# Side-chain substitutions in a minibinder for the Ataxin-2-like Sm domain

The target is the Sm domain of human Ataxin-2-like protein.

Target sequence: RMLHFLTAVVGSTCDVKVKNGTTYEGIFKTLSSKFELAVDAVHRKASEPAGGPRREDIVDTMVFKPSDVMLVHFRNVD

Starting binder sequence: NNTDFSLLGLVDLGVTFAEDNLYLFAFFRKKKSKDLPKADLFMFVPDRKTYDEKVYKVSDKPVRLDGVSFLYDPEKGIVLVTAGNNIFRVDVQ

A model of the two together, with the target as the first chain:
Amino acid sequence: RMLHFLTAVVGSTCDVKVKNGTTYEGIFKTLSSKFELAVDAVHRKASEPAGGPRREDIVDTMVFKPSDVMLVHFRNVD
Amino acid sequence: NNTDFSLLGLVDLGVTFAEDNLYLFAFFRKKKSKDLPKADLFMFVPDRKTYDEKVYKVSDKPVRLDGVSFLYDPEKGIVLVTAGNNIFRVDVQ
Repeated sequence: RMLHFLTAVVGSTCDVKVKNGTTYEGIFKTLSSKFELAVDAVHRKASEPAGGPRREDIVDTMVFKPSDVMLVHFRNVD
Repeated sequence: NNTDFSLLGLVDLGVTFAEDNLYLFAFFRKKKSKDLPKADLFMFVPDRKTYDEKVYKVSDKPVRLDGVSFLYDPEKGIVLVTAGNNIFRVDVQ
């Protein structure tokens, strides 16, 4: 049942808030059986970004451990 | 099960990890339509071993979807869910 929700959010923009207080934004790729979160085209969200993300500031793929994740918000799922 | 959680009705999804549990907060409309500006909020707590999930209806009445946000407070063991003029305090311990 939960896997159906995950298929619906593949490719959605998600915000990943980690326990150190940083929020990352990227495109949801997958969640492993160990709840490892893979997100593509990731950049760090700042309260006041200076001209938006630069190419050097974007990571192709980040994998977040569930122990590091505070919350993930998948926005405007469709 | 008899509850219809169509993926077409899913609007916003918040996911948090409290200890070893996964908590999913999902807003669902009855159908995907601009004529339905409100959604019901549910919390799903899946069991990794059985693939069964416990489902809790968090909202008593449908709520507006503007300003959706999620805040997990691990010290208090709660998730605050904001949508429209509503704030839901959900225990996740």

All structures and changes in binding described here are computed predictions, and none has been confirmed by measurement.

## Design 1: F70→Y

With F70→Y, in the binder's fifth strand, predicted binding is much stronger than for the starting sequence. Both rings lie against target L71 and H73, and the added hydroxyl has no evident partner, so the local contacts do not explain the gain.

The binder's first strand does change its contacts. Binder F17 gains a backbone hydrogen bond with target M70 and trades contact with target F35 for V72, while binder L13 reaches target F5. Hydrogen bonds from binder V11 and T16 to the target backbone are lost. This design becomes the template, the best sequence so far, on which the next mutation is made and against which it is judged.

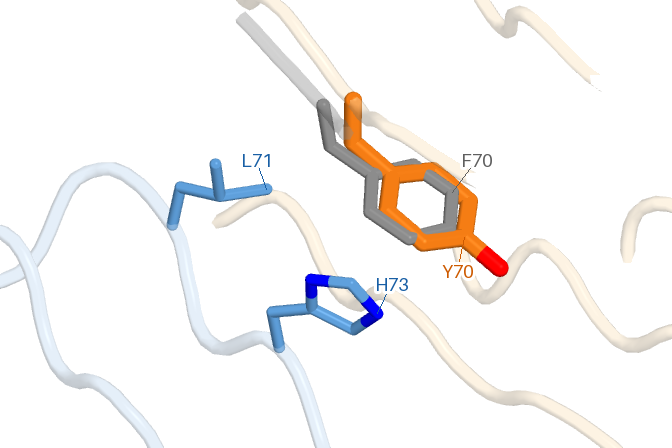
Binder F70→Y beside target L71 and H73, with the old side chain in gray, the new one in orange and target residues in blue. Each close-up shows one of several predicted models, with close polar atoms joined by dashes; the discussion ignores those that don't recur across predictions.

## Design 2: V68→I

The loop mutation V68→I leaves predicted binding essentially unchanged. Isoleucine is one carbon larger than valine, yet either residue only grazes target H73. Contacts appearing elsewhere, including a salt bridge from binder R29 to target D78, bring no net advantage, and the template keeps V68.

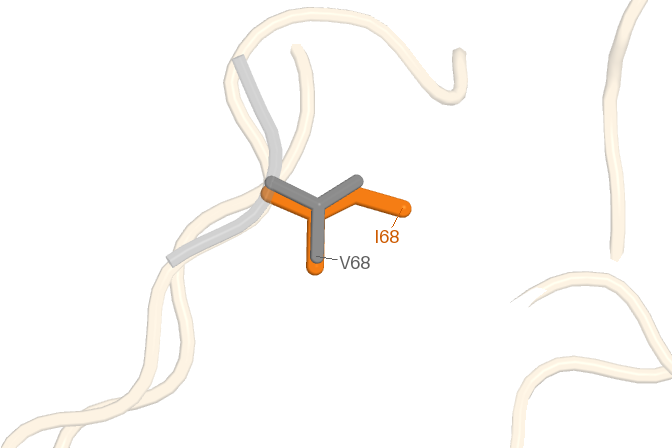
Binder V68→I, with no target residue near enough to be drawn.

## Design 3: T16→R

The calculation is indifferent to T16→R, in the first strand. Threonine brushes target M70 and L71, whereas arginine forms a hydrogen bond to the M70 backbone. Meanwhile, binder P74 loses its contact with that methionine, so gains and losses may cancel. The mutation is not carried forward.

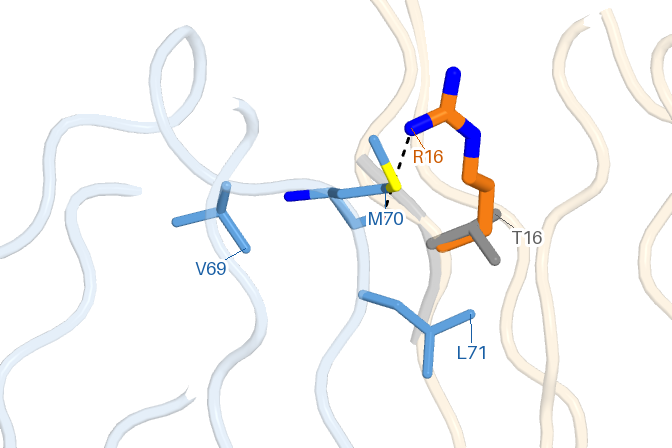
Binder T16→R with target V69, M70 and L71.

## Design 4: F17→L

F17→L, at the next position along the strand, is expected to hurt. Phenylalanine sits among the nonpolar side chains of target L31, P66, V69 and V72. Leucine keeps target P66 and V69 and picks up F35, but gives up L31, V72 and the backbone hydrogen bond with M70. A smaller, branched side chain probably fills this hydrophobic site less well than a ring. The template is unchanged.

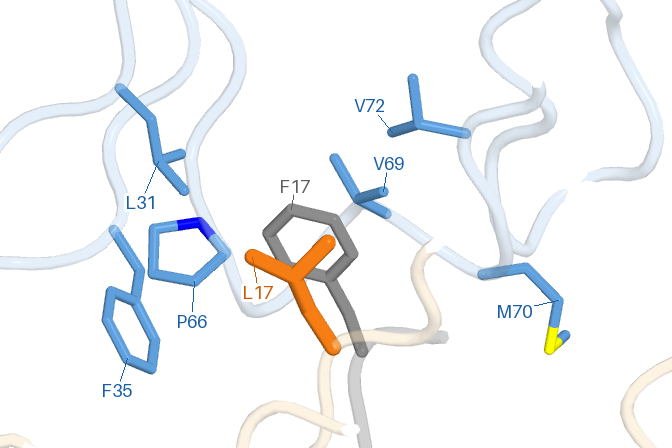
Binder F17→L among target L31, F35, P66, V69, M70 and V72.

## Design 5: F17→Y

At the same position, F17→Y is expected to help. Tyrosine preserves the backbone pairing with target M70, rests against target F35, P66 and V69, and adds a hydrogen bond to the backbone of F35. Its packing partners are the same as leucine's, which suggests that the advantage comes from retaining a ring and the strand pairing while giving the hydroxyl a partner. Y17 joins Y70 in the template.

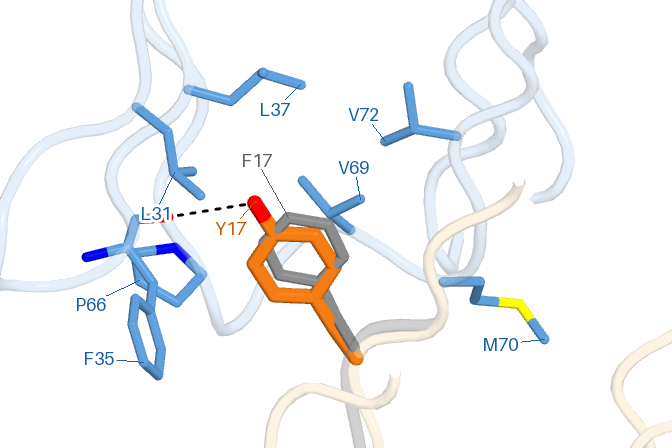
Binder F17→Y surrounded by target residues including F35, P66, V69 and M70.

## Design 6: V11→K

V11→K, early in the first strand, is level with the template by the score. Valine makes only glancing contact with target V77, while lysine forms a salt bridge with target D78. Surface ion pairs often yield little because both charges are already well solvated by water, and that may apply here. The template retains V11.

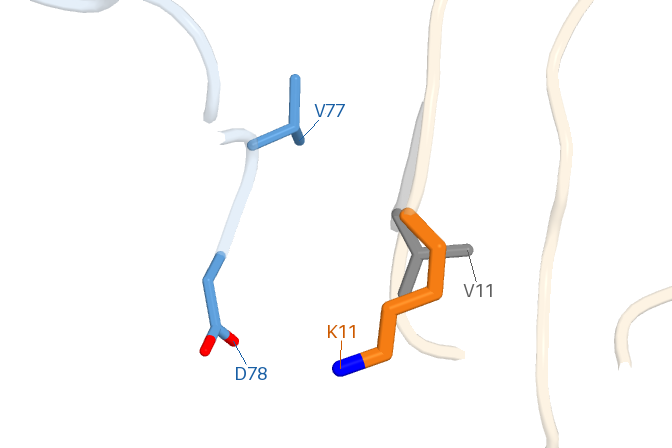
Binder V11→K next to target V77 and D78.

## Design 7: L22→Y

Predicted binding is much weaker with L22→Y, in the second strand. Like leucine, tyrosine contacts target F35, and it adds a hydrogen bond to the backbone of target K34. However, binder Y17 loses its bond to the neighboring F35 backbone, and binder L13 loses target F5 and V9. The larger ring may crowd a region that Y17 already occupies, disturbing more than it adds. L22 stays.

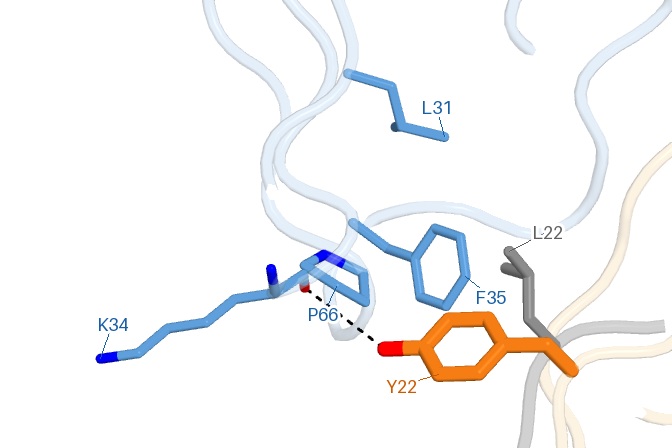
Binder L22→Y with target L31, K34, F35 and P66.

## Design 8: D52→E

D52→E, in the fourth strand, is expected neither to help nor to hurt. Aspartate has no lasting contact with the target, and the longer glutamate only just reaches target M2. Keeping the same charge at the margin of the interface seems to matter little, and the mutation is set aside.

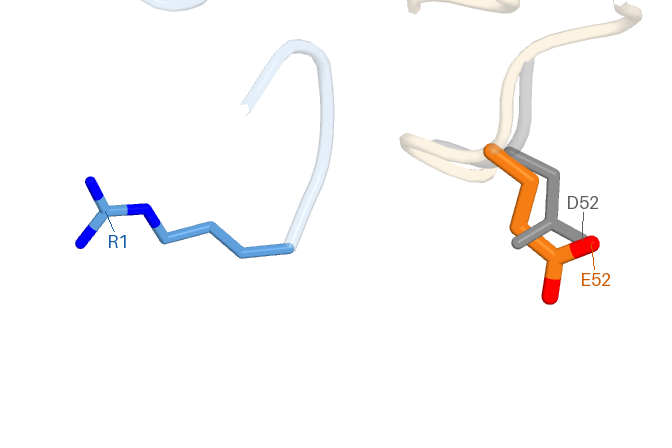
Binder D52→E near target R1.

## Design 9: L10→P

The calculation strongly disfavors L10→P, in the first strand. Leucine spans target F5, in a helix, and V77, in a loop. Proline keeps V77 but touches target A8 in place of F5, and binder L13 also loses that phenylalanine. Proline has a restricted backbone and no amide hydrogen, so it may distort the strand as well as shorten the side chain's reach. The template keeps L10.

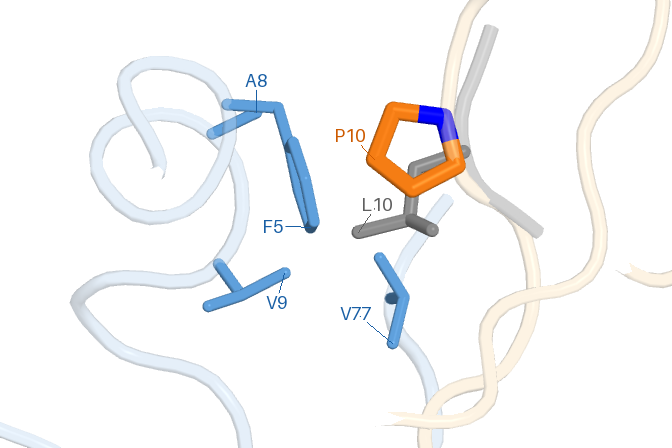
Binder L10→P with target F5, A8, V9 and V77.

## Design 10: Y17→K

The Y17→K design is far inferior by the score. Tyrosine contacts target F35, P66 and V69 and hydrogen-bonds to the target backbone, but with lysine the binder cannot be placed reliably, so there are no new contacts to interpret. A likely cause is the cost of putting a flexible, charged side chain into a hydrophobic site. Lysine is rejected.

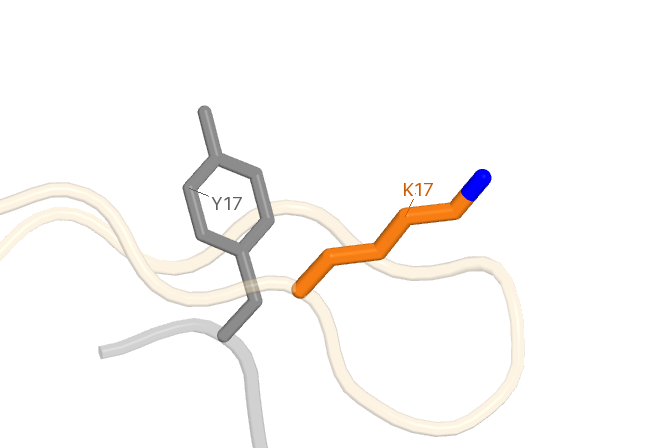
Binder Y17→K, with the old binder superimposed on the new pose and no target residue close enough to be drawn.

## Design 11: Y70→W

Enlarging the fifth-strand ring through Y70→W weakens predicted binding. Tryptophan lies against target L71 and H73, as tyrosine and phenylalanine do. Elsewhere, binder L7 gains target H4 and F5 while binder L13 loses F5. The local contacts do not distinguish the three rings, although the bulkier indole may shift how the binder sits. Y70 is retained.

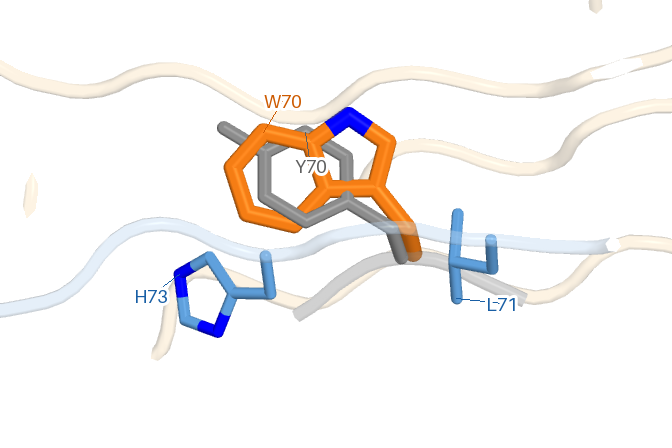
Binder Y70→W against target L71 and H73.

## Design 12: Y51→G

Y51→G, in the fourth strand, makes no appreciable difference to predicted binding. Tyrosine merely skims target R1, and glycine makes no persistent contact. Tolerance of so large a deletion suggests that this ring contributes little to the interface. The template stays as it is.

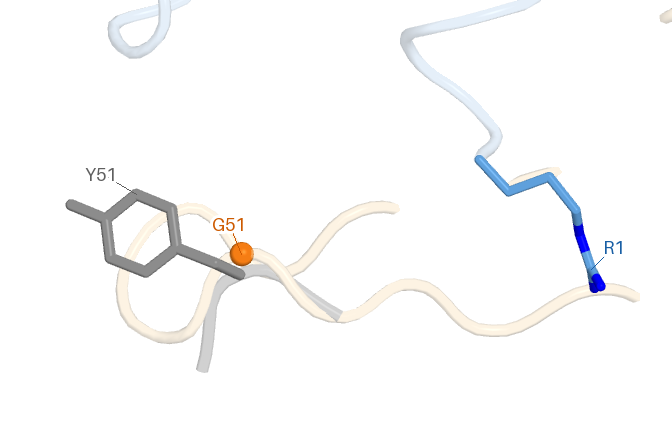
Binder Y51→G near target R1.

## Design 13: V11→Y

V11→Y is disfavored by the calculation. Valine lightly touches target V77, and tyrosine extends this marginal contact to D78 without settling against either. Since lysine is tolerated here, the difficulty may be a rigid ring with no surface to cover, though the contacts show no clear cause. The mutation is not adopted.

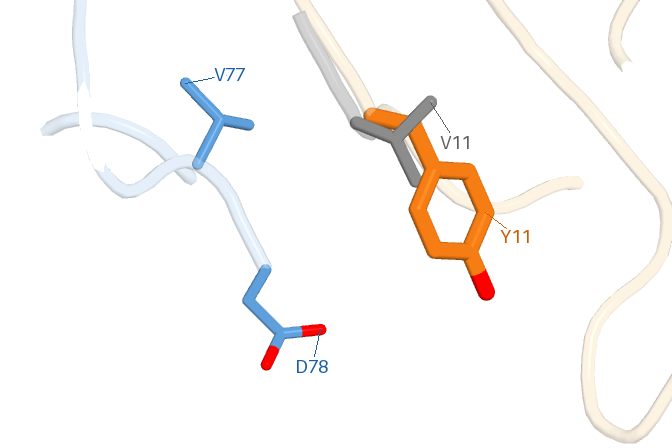
Binder V11→Y beside target V77 and D78.

## Design 14: L13→W

L13→W, in the middle of the first strand, is expected to hurt severely. Leucine fits between F5 and V9 of the target helix and F74 of a target strand, and its backbone hydrogen-bonds to that of F74. With tryptophan, no dependable model of the complex emerges. The space is probably too tight for an indole, which could push the paired strands apart. L13 remains.

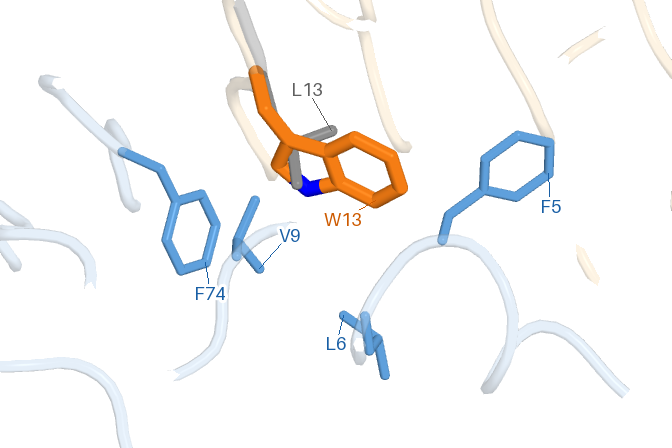
Binder L13→W with target F5, L6, V9 and F74.

## Design 15: R48→I

The loop mutation R48→I gives a design that is inferior by the score. Both side chains lean on target F35, so the contacts leave the result unexplained. One possibility is that arginine's long chain and flat, positively charged end suit an aromatic ring better than a short, branched group does. The template keeps R48.

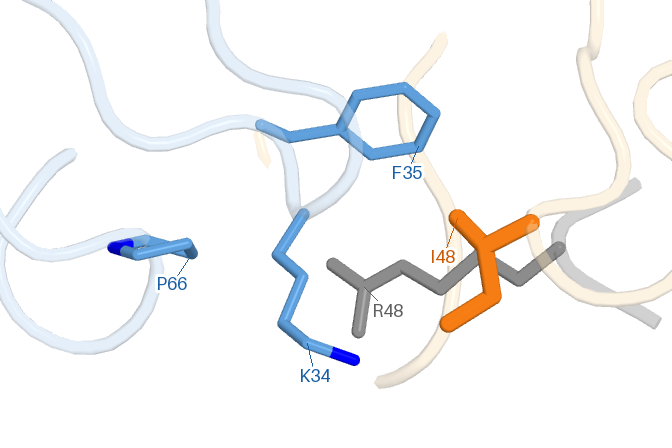
Binder R48→I with target K34, F35 and P66.

## Design 16: V11→K, V15→I, T16→V and Y17→F

Made together in the first strand, V11→K, V15→I, T16→V and Y17→F are favored by the calculation. Binder K11 forms the salt bridge with target D78. Binder I15 keeps the backbone pairing with target V72 and now reaches F74, while binder V16, like threonine, only brushes target M70 and L71. Binder F17 gives up both the hydrogen bond and the packing with target F35, but adds packing with target M70 and V72.

No single mutation can take the credit. K11 alone is neutral, and phenylalanine is inferior to tyrosine at position 17 in the earlier background. Closer hydrophobic packing along the strand is a plausible collective explanation. All four mutations enter the template.

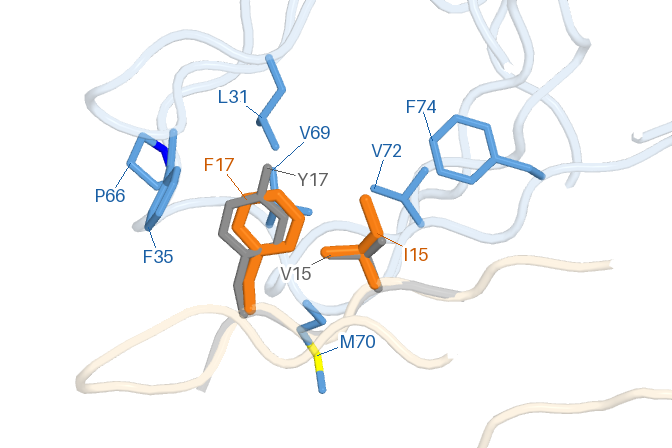
Binder Y17→F and V15→I with target residues including F35, P66, V69, M70, V72 and F74.

## Design 17: E53→Y

Predicted binding is weaker with E53→Y, in the fourth strand. Glutamate lies along target M2 and L3 and hydrogen-bonds to the L3 backbone. Tyrosine moves these interactions toward the end of the target chain, contacting R1 and M2 and bonding to the M2 backbone. Binder L24 and P46 also lose target L3, and L24 loses target F5, suggesting a looser hold on this segment. E53 is kept.

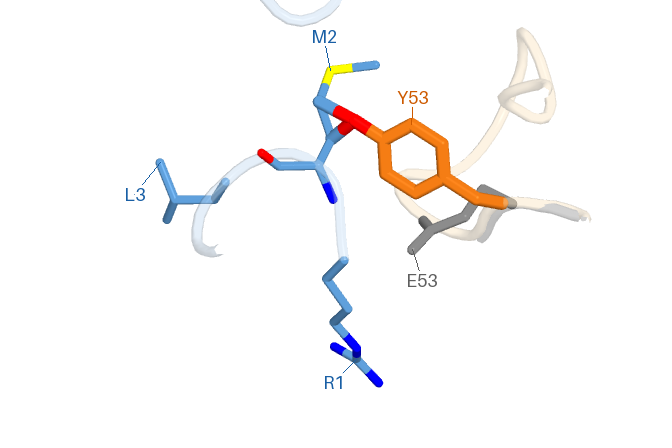
Binder E53→Y alongside target R1, M2 and L3.

## Design 18: L24→Y

L24→Y, in the second strand, is probably inferior by the score. Tyrosine retains leucine's contacts with target L3 and F5 and extends to L6 and L31. However, binder K11 loses its salt bridge with target D78, and binder P46 loses target L3 and F35. The extra bulk may gain local contact at the expense of the fit elsewhere. The template retains L24.

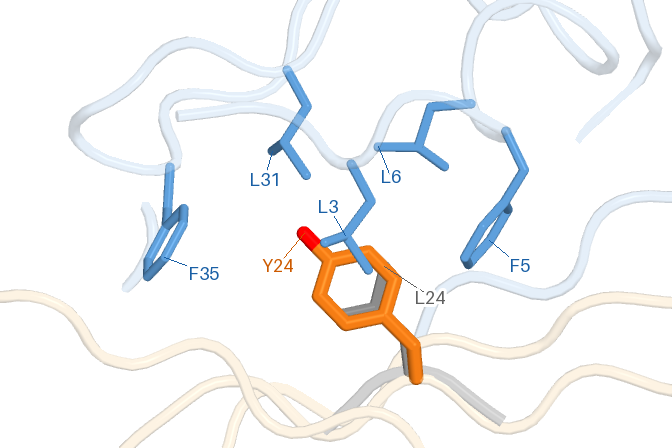
Binder L24→Y among target L3, F5, L6, L31 and F35.

## Design 19: F17→Y, N21→Y, D52→S and E53→Y

Combining F17→Y, N21→Y, D52→S and E53→Y leaves predicted binding about the same. Binder Y17 regains its packing and hydrogen bond with target F35. Binder Y21, in a loop, and S52 lose their predecessors' faint contacts, while binder Y53 keeps target M2 but loses L3. The earlier single mutations suggest that a gain at position 17 could offset a loss at 53, but this design does not separate the effects. None of the four is adopted.

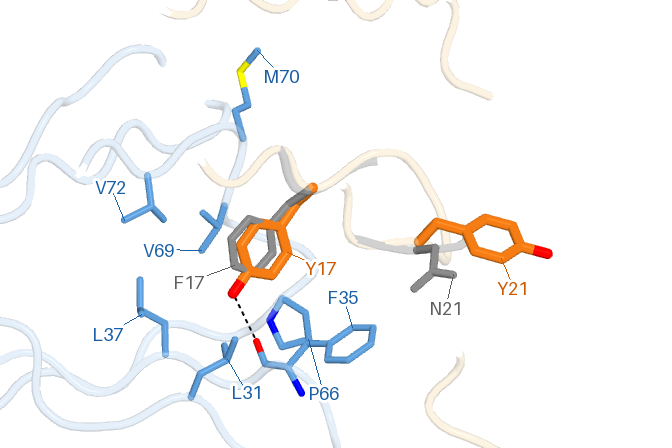
Binder F17→Y and N21→Y with target residues including L31, F35, P66, V69 and M70.

## The final sequence: V11→K, V15→I, T16→V and F70→Y

Design 16 is the best overall. Its predicted binding is much stronger than that of the starting sequence, and its interface is modelled with confidence. Position 17 ends as it begins, with phenylalanine.

Final binder sequence: NNTDFSLLGLKDLGIVFAEDNLYLFAFFRKKKSKDLPKADLFMFVPDRKTYDEKVYKVSDKPVRLDGVSYLYDPEKGIVLVTAGNNIFRVDVQ

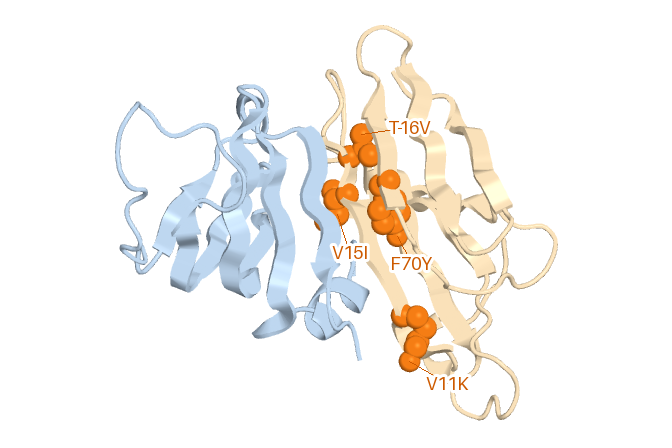
The whole final complex, with the target in pale blue, the binder in pale orange and side chains that differ from the start as orange spheres.

## What the target wants from a binder

The predictions favor a binder strand whose positions 13, 15 and 17 pair with the backbone of target F74, V72 and M70 while presenting hydrophobic side chains. Leucine suits position 13, and isoleucine at 15 belongs to the best combination, although it is not tested alone. Position 17 favors an aromatic ring, with tyrosine ahead in the direct comparison and phenylalanine present in the final design.

Around this strand, the calculation prefers tyrosine to phenylalanine or tryptophan at binder position 70, opposite target L71 and H73. It favors keeping binder L10 against target V77, binder L22 and R48 against target F35, binder E53 along target M2 and L3, and probably binder L24 against target L3 and F5. Binder positions 16, 51, 52 and 68 tolerate the substitutions tried, and position 11 accepts lysine but disfavors tyrosine.

The changes most strongly disfavored in the binder are proline at 10, tryptophan at 13, lysine at 17 and tyrosine at 22. An added hydrogen bond or salt bridge does not by itself ensure stronger predicted binding, which appears to depend more on preserving the strand pairing and matching each side chain to the space available.